Researcher: The target is a tail fiber assembly protein from unclassified Caudoviricetes, with this sequence: MAITCTWSVSDMQHTDATGGVFLVYWSCVAASDGTPSYTATEGGKLRCEPDPSAPGYIAYADLTEADVLGWVYNSLIEGDETAAEAKARVEADRTAKVQGQIDRAATTASGVPWSTDPEIVGPVE

The starting design is an 83-residue minibinder: NDDDDVELSEEIRRNARRLRKFFKGLGLKARTVRSILRKMRKAKSKKKIRRAVHKVFRRLGTDPDEIDNIINILFDQFFDDLQ

Modelled complex:
Amino acid sequence: MAITCTWSVSDMQHTDATGGVFLVYWSCVAASDGTPSYTATEGGKLRCEPDPSAPGYIAYADLTEADVLGWVYNSLIEGDETAAEAKARVEADRTAKVQGQIDRAATTASGVPWSTDPEIVGPVE
Amino acid sequence: NDDDDVELSEEIRRNARRLRKFFKGLGLKARTVRSILRKMRKAKSKKKIRRAVHKVFRRLGTDPDEIDNIINILFDQFFDDLQ
């Protein structure tokens, strides 16, 4: 099974007068391919202090999801990491959680011997 | 708290688009997202919202630890002032 991590920004809040973003809602979802698909999610809120006079400020209309995710990766830095290393660490942690679910599914079962009802695992389309 | 129940229902209605994006990002089908949102809007407390969301994911077969994790993220992102 392949496991893919997908980062997204579901919403942001900005000050009307300046366009300055002060709140970002983000997630990272690791998911296995196939059926069932196993998932492990990370997510949060990023509080920003926008400064329209700062060098490198990006106007609200010019922001891309990639720009905003860059802020998220920077906010996740622990210790001496780079932002890219923090991103990779979160992806690795979520991927390991999905792999754990795959491994348990391959080696365990549930149910009782006096019933023939099938067990349903994983997400349903 | 009865005032929290009214504020809670209105908060869910105001945030329906964001909630839909959140659940779709988890890979849920549109009809499942509609079902979750309907159940959340009918819940009268934070505890009932948690239970309703938990039951939907449990029926889908989502890992119990992931269900708890999803619910914590949901409440952090959408119900911060109701913690």

How does it sit on the target?

Modeller: Every structure here is predicted, and every outcome is computed from the modelled interface rather than measured. The binder lays helices 1 and 4 against the target's strands. In helix 1, R18 pairs with target D11, while K21 and L26 rest on target S10 and T41. In helix 4, E66, N69, I73, D76 and Q77 follow the target strand from T39 to K45. Two binder loop residues, D63 and D80, form salt bridges with target R104 and K45, respectively.

Researcher: What does Q83Y do, at the binder's C-terminus?

Modeller: It is predicted to be tolerated. Neither glutamine nor tyrosine keeps a steady contact with the target, so the ring appears to add nothing. The starting sequence remains the working design.

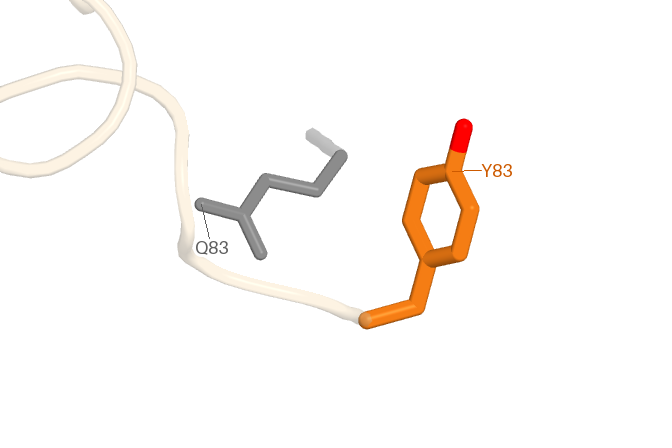
Q83Y, with the old binder laid onto the new pose, the old side chain gray and the new one orange; target residues, blue in close-ups, are too distant to be drawn. These views use one predicted model apiece and draw its polar contacts as dashes; the discussion ignores those that don't recur across predictions.

Researcher: And N69G, in helix 4?

Modeller: The modelled interaction gets weaker. The asparagine hydrogen-bonds to the backbone of target T41. Glycine has no side chain to do that and tends to loosen helices, but the variant cannot be placed reliably, so either explanation is an inference.

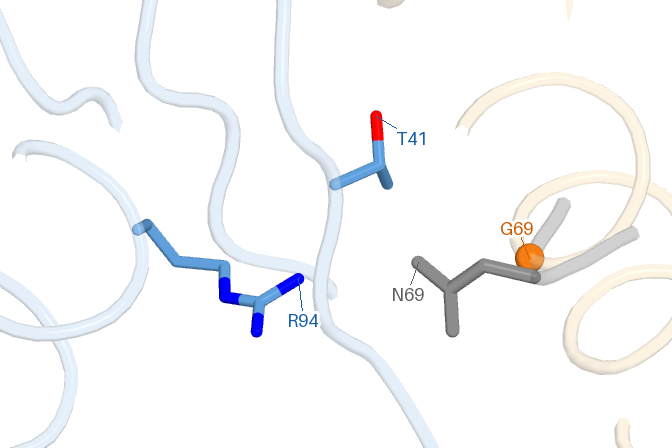
N69G, with target T41 and R94.

Researcher: How does R18L fare in helix 1?

Modeller: It is predicted to be damaging. Arginine lies against target D11 and Y25 and forms a salt bridge with the aspartate. The new pose is uncertain, but leucine offers neither charge nor hydrogen bonds, which probably suits this partly polar patch poorly.

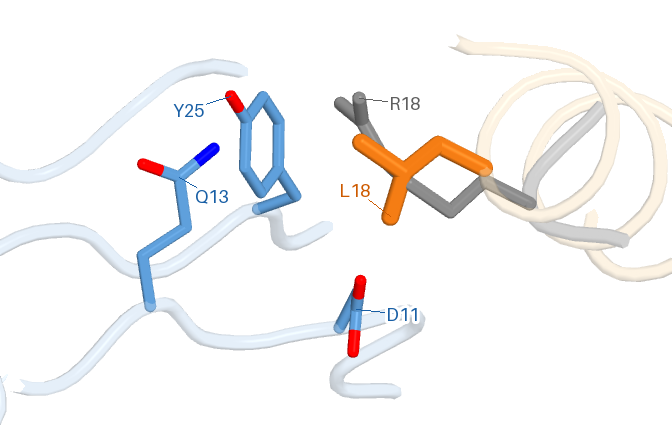
R18L, with target D11, Q13 and Y25.

Researcher: What about R31I, in helix 2?

Modeller: The modelled interaction is essentially unchanged. Neither residue has a lasting contact with the target, which may be why trading a charge for a branched hydrocarbon matters so little. The mutation is not kept.

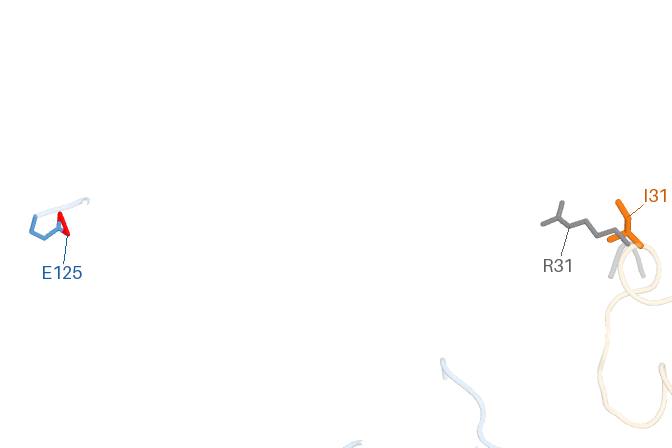
R31I, with target E125.

Researcher: And K29S, in the loop after helix 1?

Modeller: The prediction is that it is tolerated. Lysine rests against E125, the target's last residue, and the shorter serine gives up that contact. It seems dispensable, though the working design keeps its lysine.

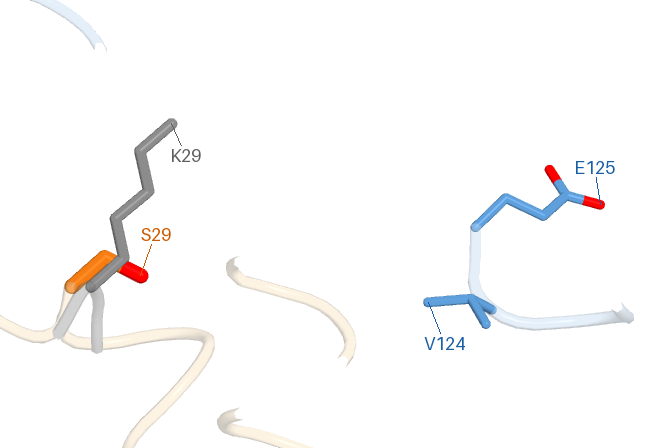
K29S, with target V124 and E125.

Researcher: What happens with L26M, in helix 1?

Modeller: This design has a weaker modelled interaction. Leucine sits against target T41, whereas methionine only grazes target V29 and T41. Both are hydrophobic, so leucine's compact, branched shape probably fits better than a flexible chain.

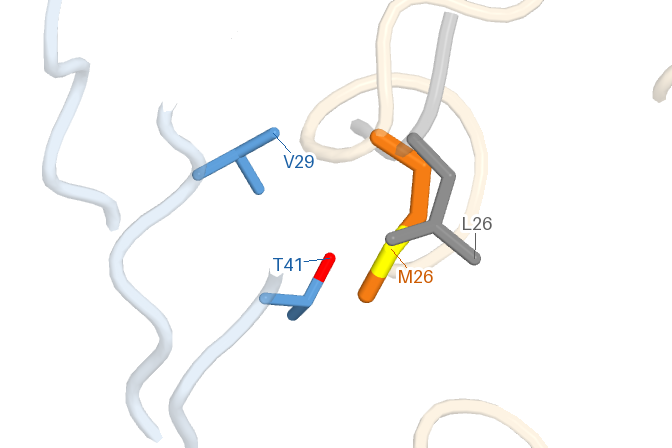
L26M, with target V29 and T41.

Researcher: How about Q77F, in helix 4?

Modeller: The modelled interaction gets much stronger, and this becomes the working design. Glutamine contacts target Y25 and hydrogen-bonds to the backbone of target W26 and G44. Phenylalanine gives up those bonds and settles against target Y25, G44 and K45, while binder I73 loses its contacts with target T41 and E42. A glycine leaves room on a strand's surface, and a flat ring plausibly fills that space, flanked by the tyrosine and the lysine's hydrocarbon stem.

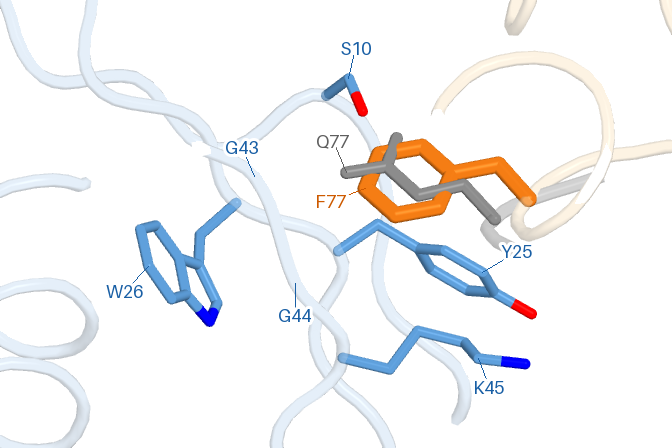
Q77F, with target S10, Y25, W26, G43, G44 and K45.

Researcher: With F77 in place, what does its neighbour D76I do?

Modeller: It is predicted to be severely damaging. Binder D76 holds target K45 through both a backbone hydrogen bond and a salt bridge. Isoleucine merely leans on that lysine, and binder F77 loses contact with it. Binder I73 regains target T41 and E42, and binder E66 adds a hydrogen bond to target T39, but these apparently cannot compensate.

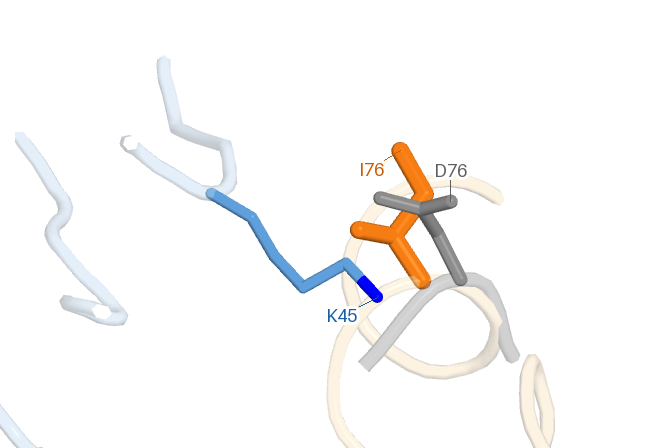
D76I, with target K45.

Researcher: What does the terminal Q83Y do in this background?

Modeller: The modelled interaction again holds level. The end of the chain has no persistent partner on the target with either residue, and glutamine stays.

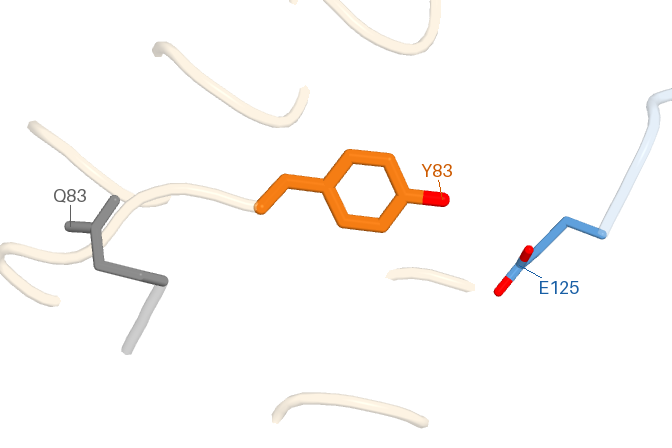
Q83Y, with the old binder laid onto the new pose and target E125 drawn.

Researcher: And K21T, in helix 1?

Modeller: Threonine is predicted to be tolerated, though it is not carried forward. Like lysine, it rests on target S10, suggesting that this contact needs no positive charge. Binder I73 loses touch with target G43 at no evident cost.

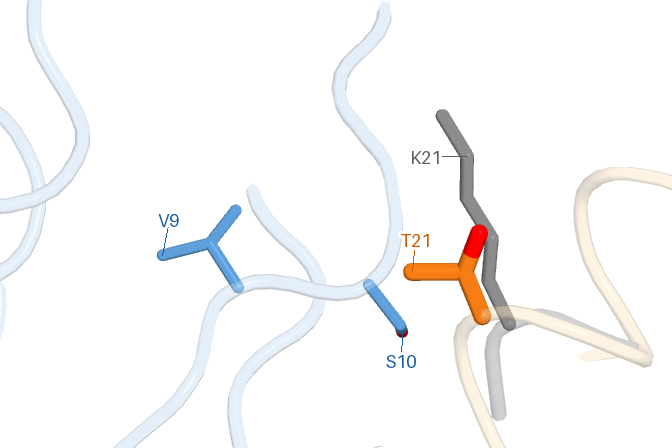
K21T, with target V9 and S10.

Researcher: What about G25L, a turn further along?

Modeller: That weakens the modelled interaction. Glycine only skims target S8 and V29, while leucine makes fuller contact with S8. The contacts do not explain the decline, though a bulky, nonpolar group may be a poor neighbour for that small, polar serine.

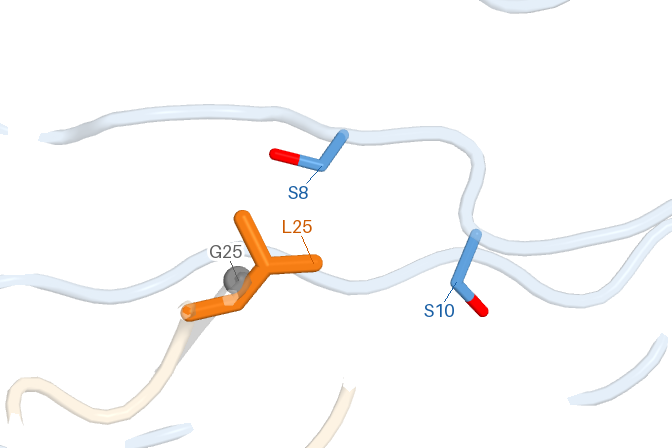
G25L, with target S8 and S10.

Researcher: Back in helix 4, how does N69H fare?

Modeller: The modelled interaction gets far weaker. Histidine keeps the hydrogen bond to the backbone of target T41 and adds one to target E42, but the binder shifts. Its E66 gains a salt bridge with target R94 while losing its packing against target T39 and T41 and a hydrogen bond to T41. The larger ring may make its own bonds at the expense of that neighbour's fit.

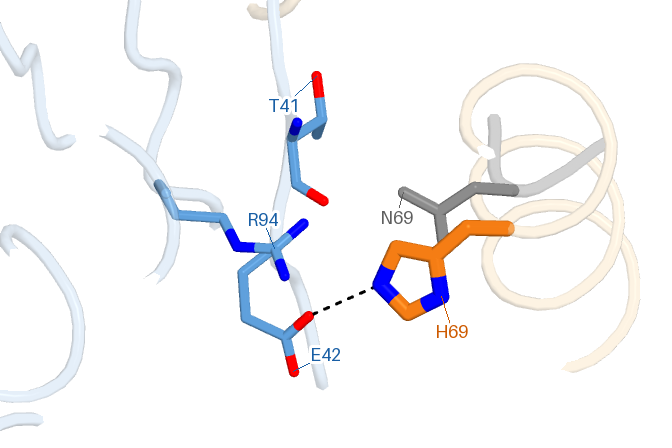
N69H, with target T41, E42 and R94.

Researcher: And D63E, in the loop before helix 4?

Modeller: It is predicted to be highly damaging. Glutamate keeps both the contact with target Q101 and the salt bridge with target R104, yet the binder sits differently. Its extra methylene may force that movement to keep the charges paired, which would make length important here.

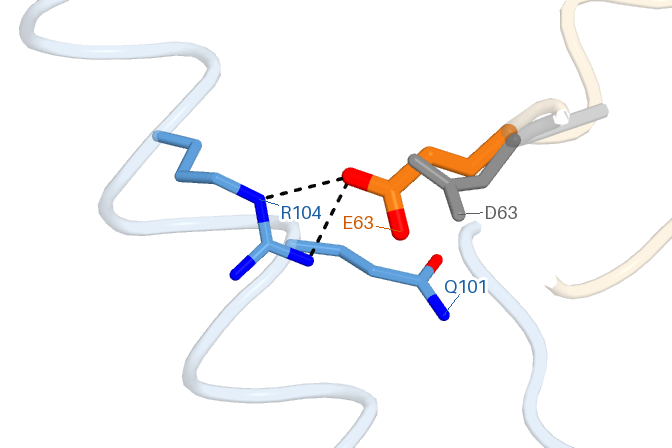
D63E, with target Q101 and R104.

Researcher: What does L26F do in helix 1?

Modeller: A much weaker modelled interaction results. Phenylalanine keeps leucine's contact with target T41 and also reaches target V29. Binder E66 gains a hydrogen bond to target T39, while binder I73 comes away from target G43. The ring may be too bulky for the two helices to seat well together.

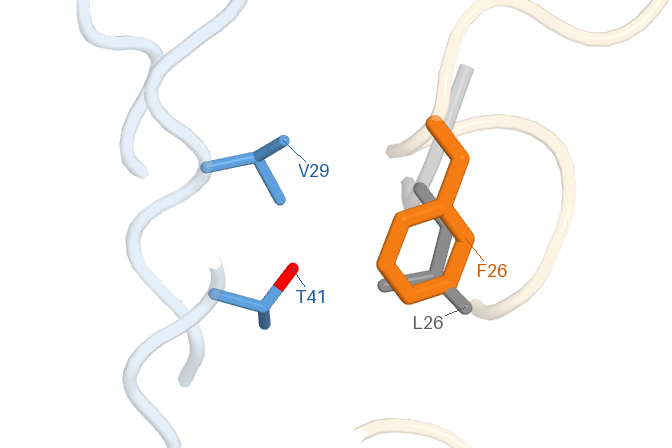
L26F, with target V29 and T41.

Researcher: How about I70S, in helix 4?

Modeller: The predicted damage is large. Isoleucine only brushes target T41, yet with serine the binder has no dependable placement. So light a contact hardly explains that; isoleucine may instead support the binder's own fold in a way a small, polar residue cannot.

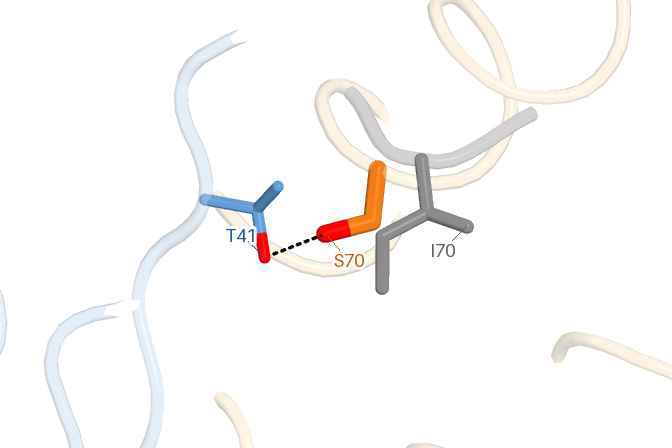
I70S, with target T41.

Researcher: And R18H, in helix 1?

Modeller: It is predicted to be advantageous, and joins Q77F in the working design. Just before this mutation, arginine engages only target D11, through packing and a salt bridge. Histidine loses the salt bridge but hydrogen-bonds to target S10 and lies against target S10, D11 and Y25. Taken with the leucine result, this suggests that the patch favors packing combined with a polar interaction, which need not be a charge pair.

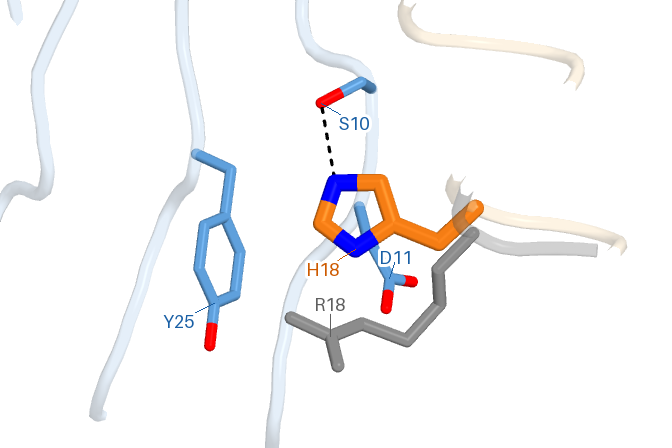
R18H, with target S10, D11 and Y25.

Researcher: On that design, what does E66R do in helix 4?

Modeller: The modelled interaction weakens sharply. Glutamate lies across target T39, A40 and T41, hydrogen-bonding to both threonines and to the T41 backbone. Arginine is longer, oppositely charged and a hydrogen-bond donor, so it probably cannot replace that acceptor. Its pose is too uncertain to say more.

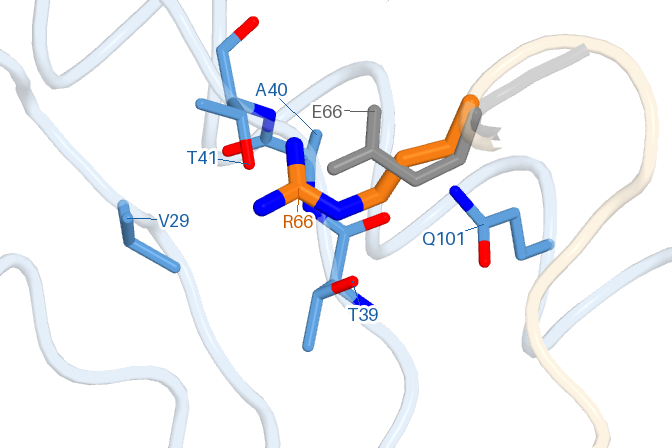
E66R, laid onto the earlier design's pose, with target V29, T39, A40, T41 and Q101.

Researcher: What about I70M, in the same helix?

Modeller: Methionine is predicted to be damaging. It meets target T41 more fully than isoleucine does, but binder E66 loses its hydrogen bonds to that threonine and its packing on target T39, engaging target R94 and K97 instead. Binder D63 adds a backbone hydrogen bond with target Q101. As with N69H, new contacts on the target's helix seem a poor exchange for those on its strand.

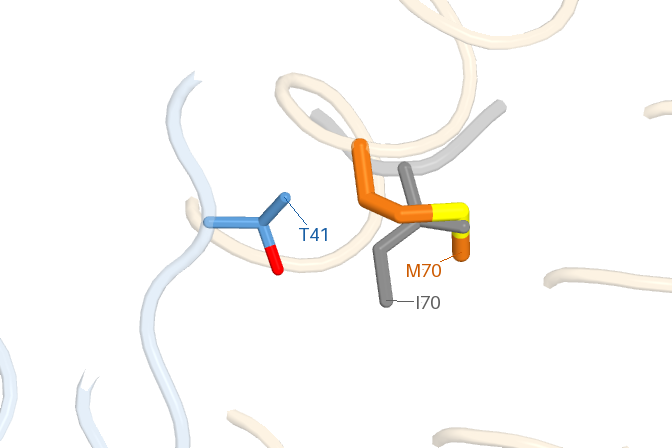
I70M, with target T41.

Researcher: And L26F, now that helix 1 carries H18?

Modeller: Once more, the modelled interaction gets much weaker. Phenylalanine contacts target T41 as leucine does, but binder D76 loses its salt bridge with target K45. In both backgrounds a helix 4 contact disappears, hinting that extra bulk here disturbs the wider fit.

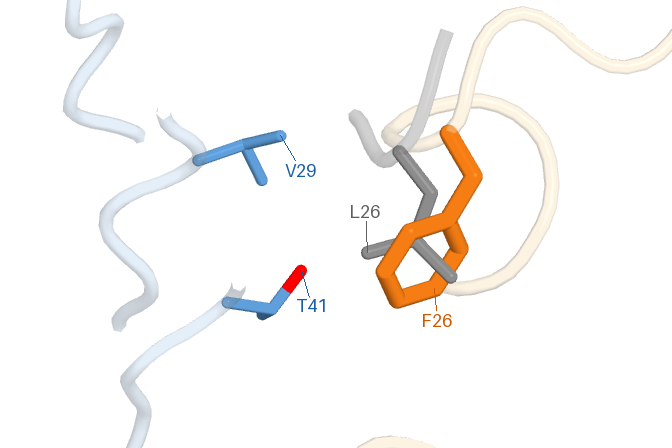
L26F, with target V29 and T41.

Researcher: Which design comes out best overall?

Modeller: R18H+Q77F, which has a confidently modelled interface and is predicted to interact far more strongly than the starting design. Its sequence is: NDDDDVELSEEIRRNARHLRKFFKGLGLKARTVRSILRKMRKAKSKKKIRRAVHKVFRRLGTDPDEIDNIINILFDFFFDDLQ

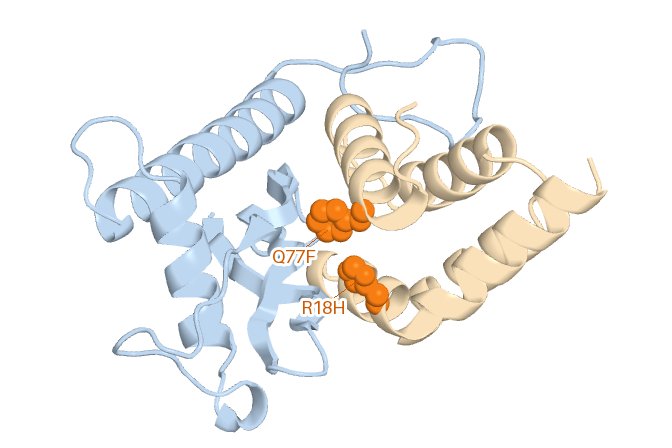
The whole final complex, with the target pale blue, the binder pale orange and the side chains changed by R18H+Q77F as orange spheres.

Researcher: What does this target want from a binder?

Modeller: The predictions favor a helix running along the target's T39 to K45 strand, with an aromatic ring at binder position 77 against target Y25, G44 and K45, and acidic residues at binder positions 76 and 80 pairing with that lysine. Along the same helix, they favor E66 and N69 for hydrogen bonds around target T41, with isoleucine at 70; binder I73 adds packing, though no mutation tests it. In the preceding loop, the short aspartate at 63 suits target R104. On helix 1, they favor a polar ring at 18 against target S10, D11 and Y25, glycine over leucine at 25, and leucine at 26.

Binder positions 21, 29, 31 and 83 accept the substitutions tried. The changes to avoid, on these predictions, are removing the acids at binder positions 66 and 76, making 18 purely hydrophobic, shrinking 69 or 70, and putting longer or bulkier side chains at 25, 26, 63, 69 or 70, even when they add a contact.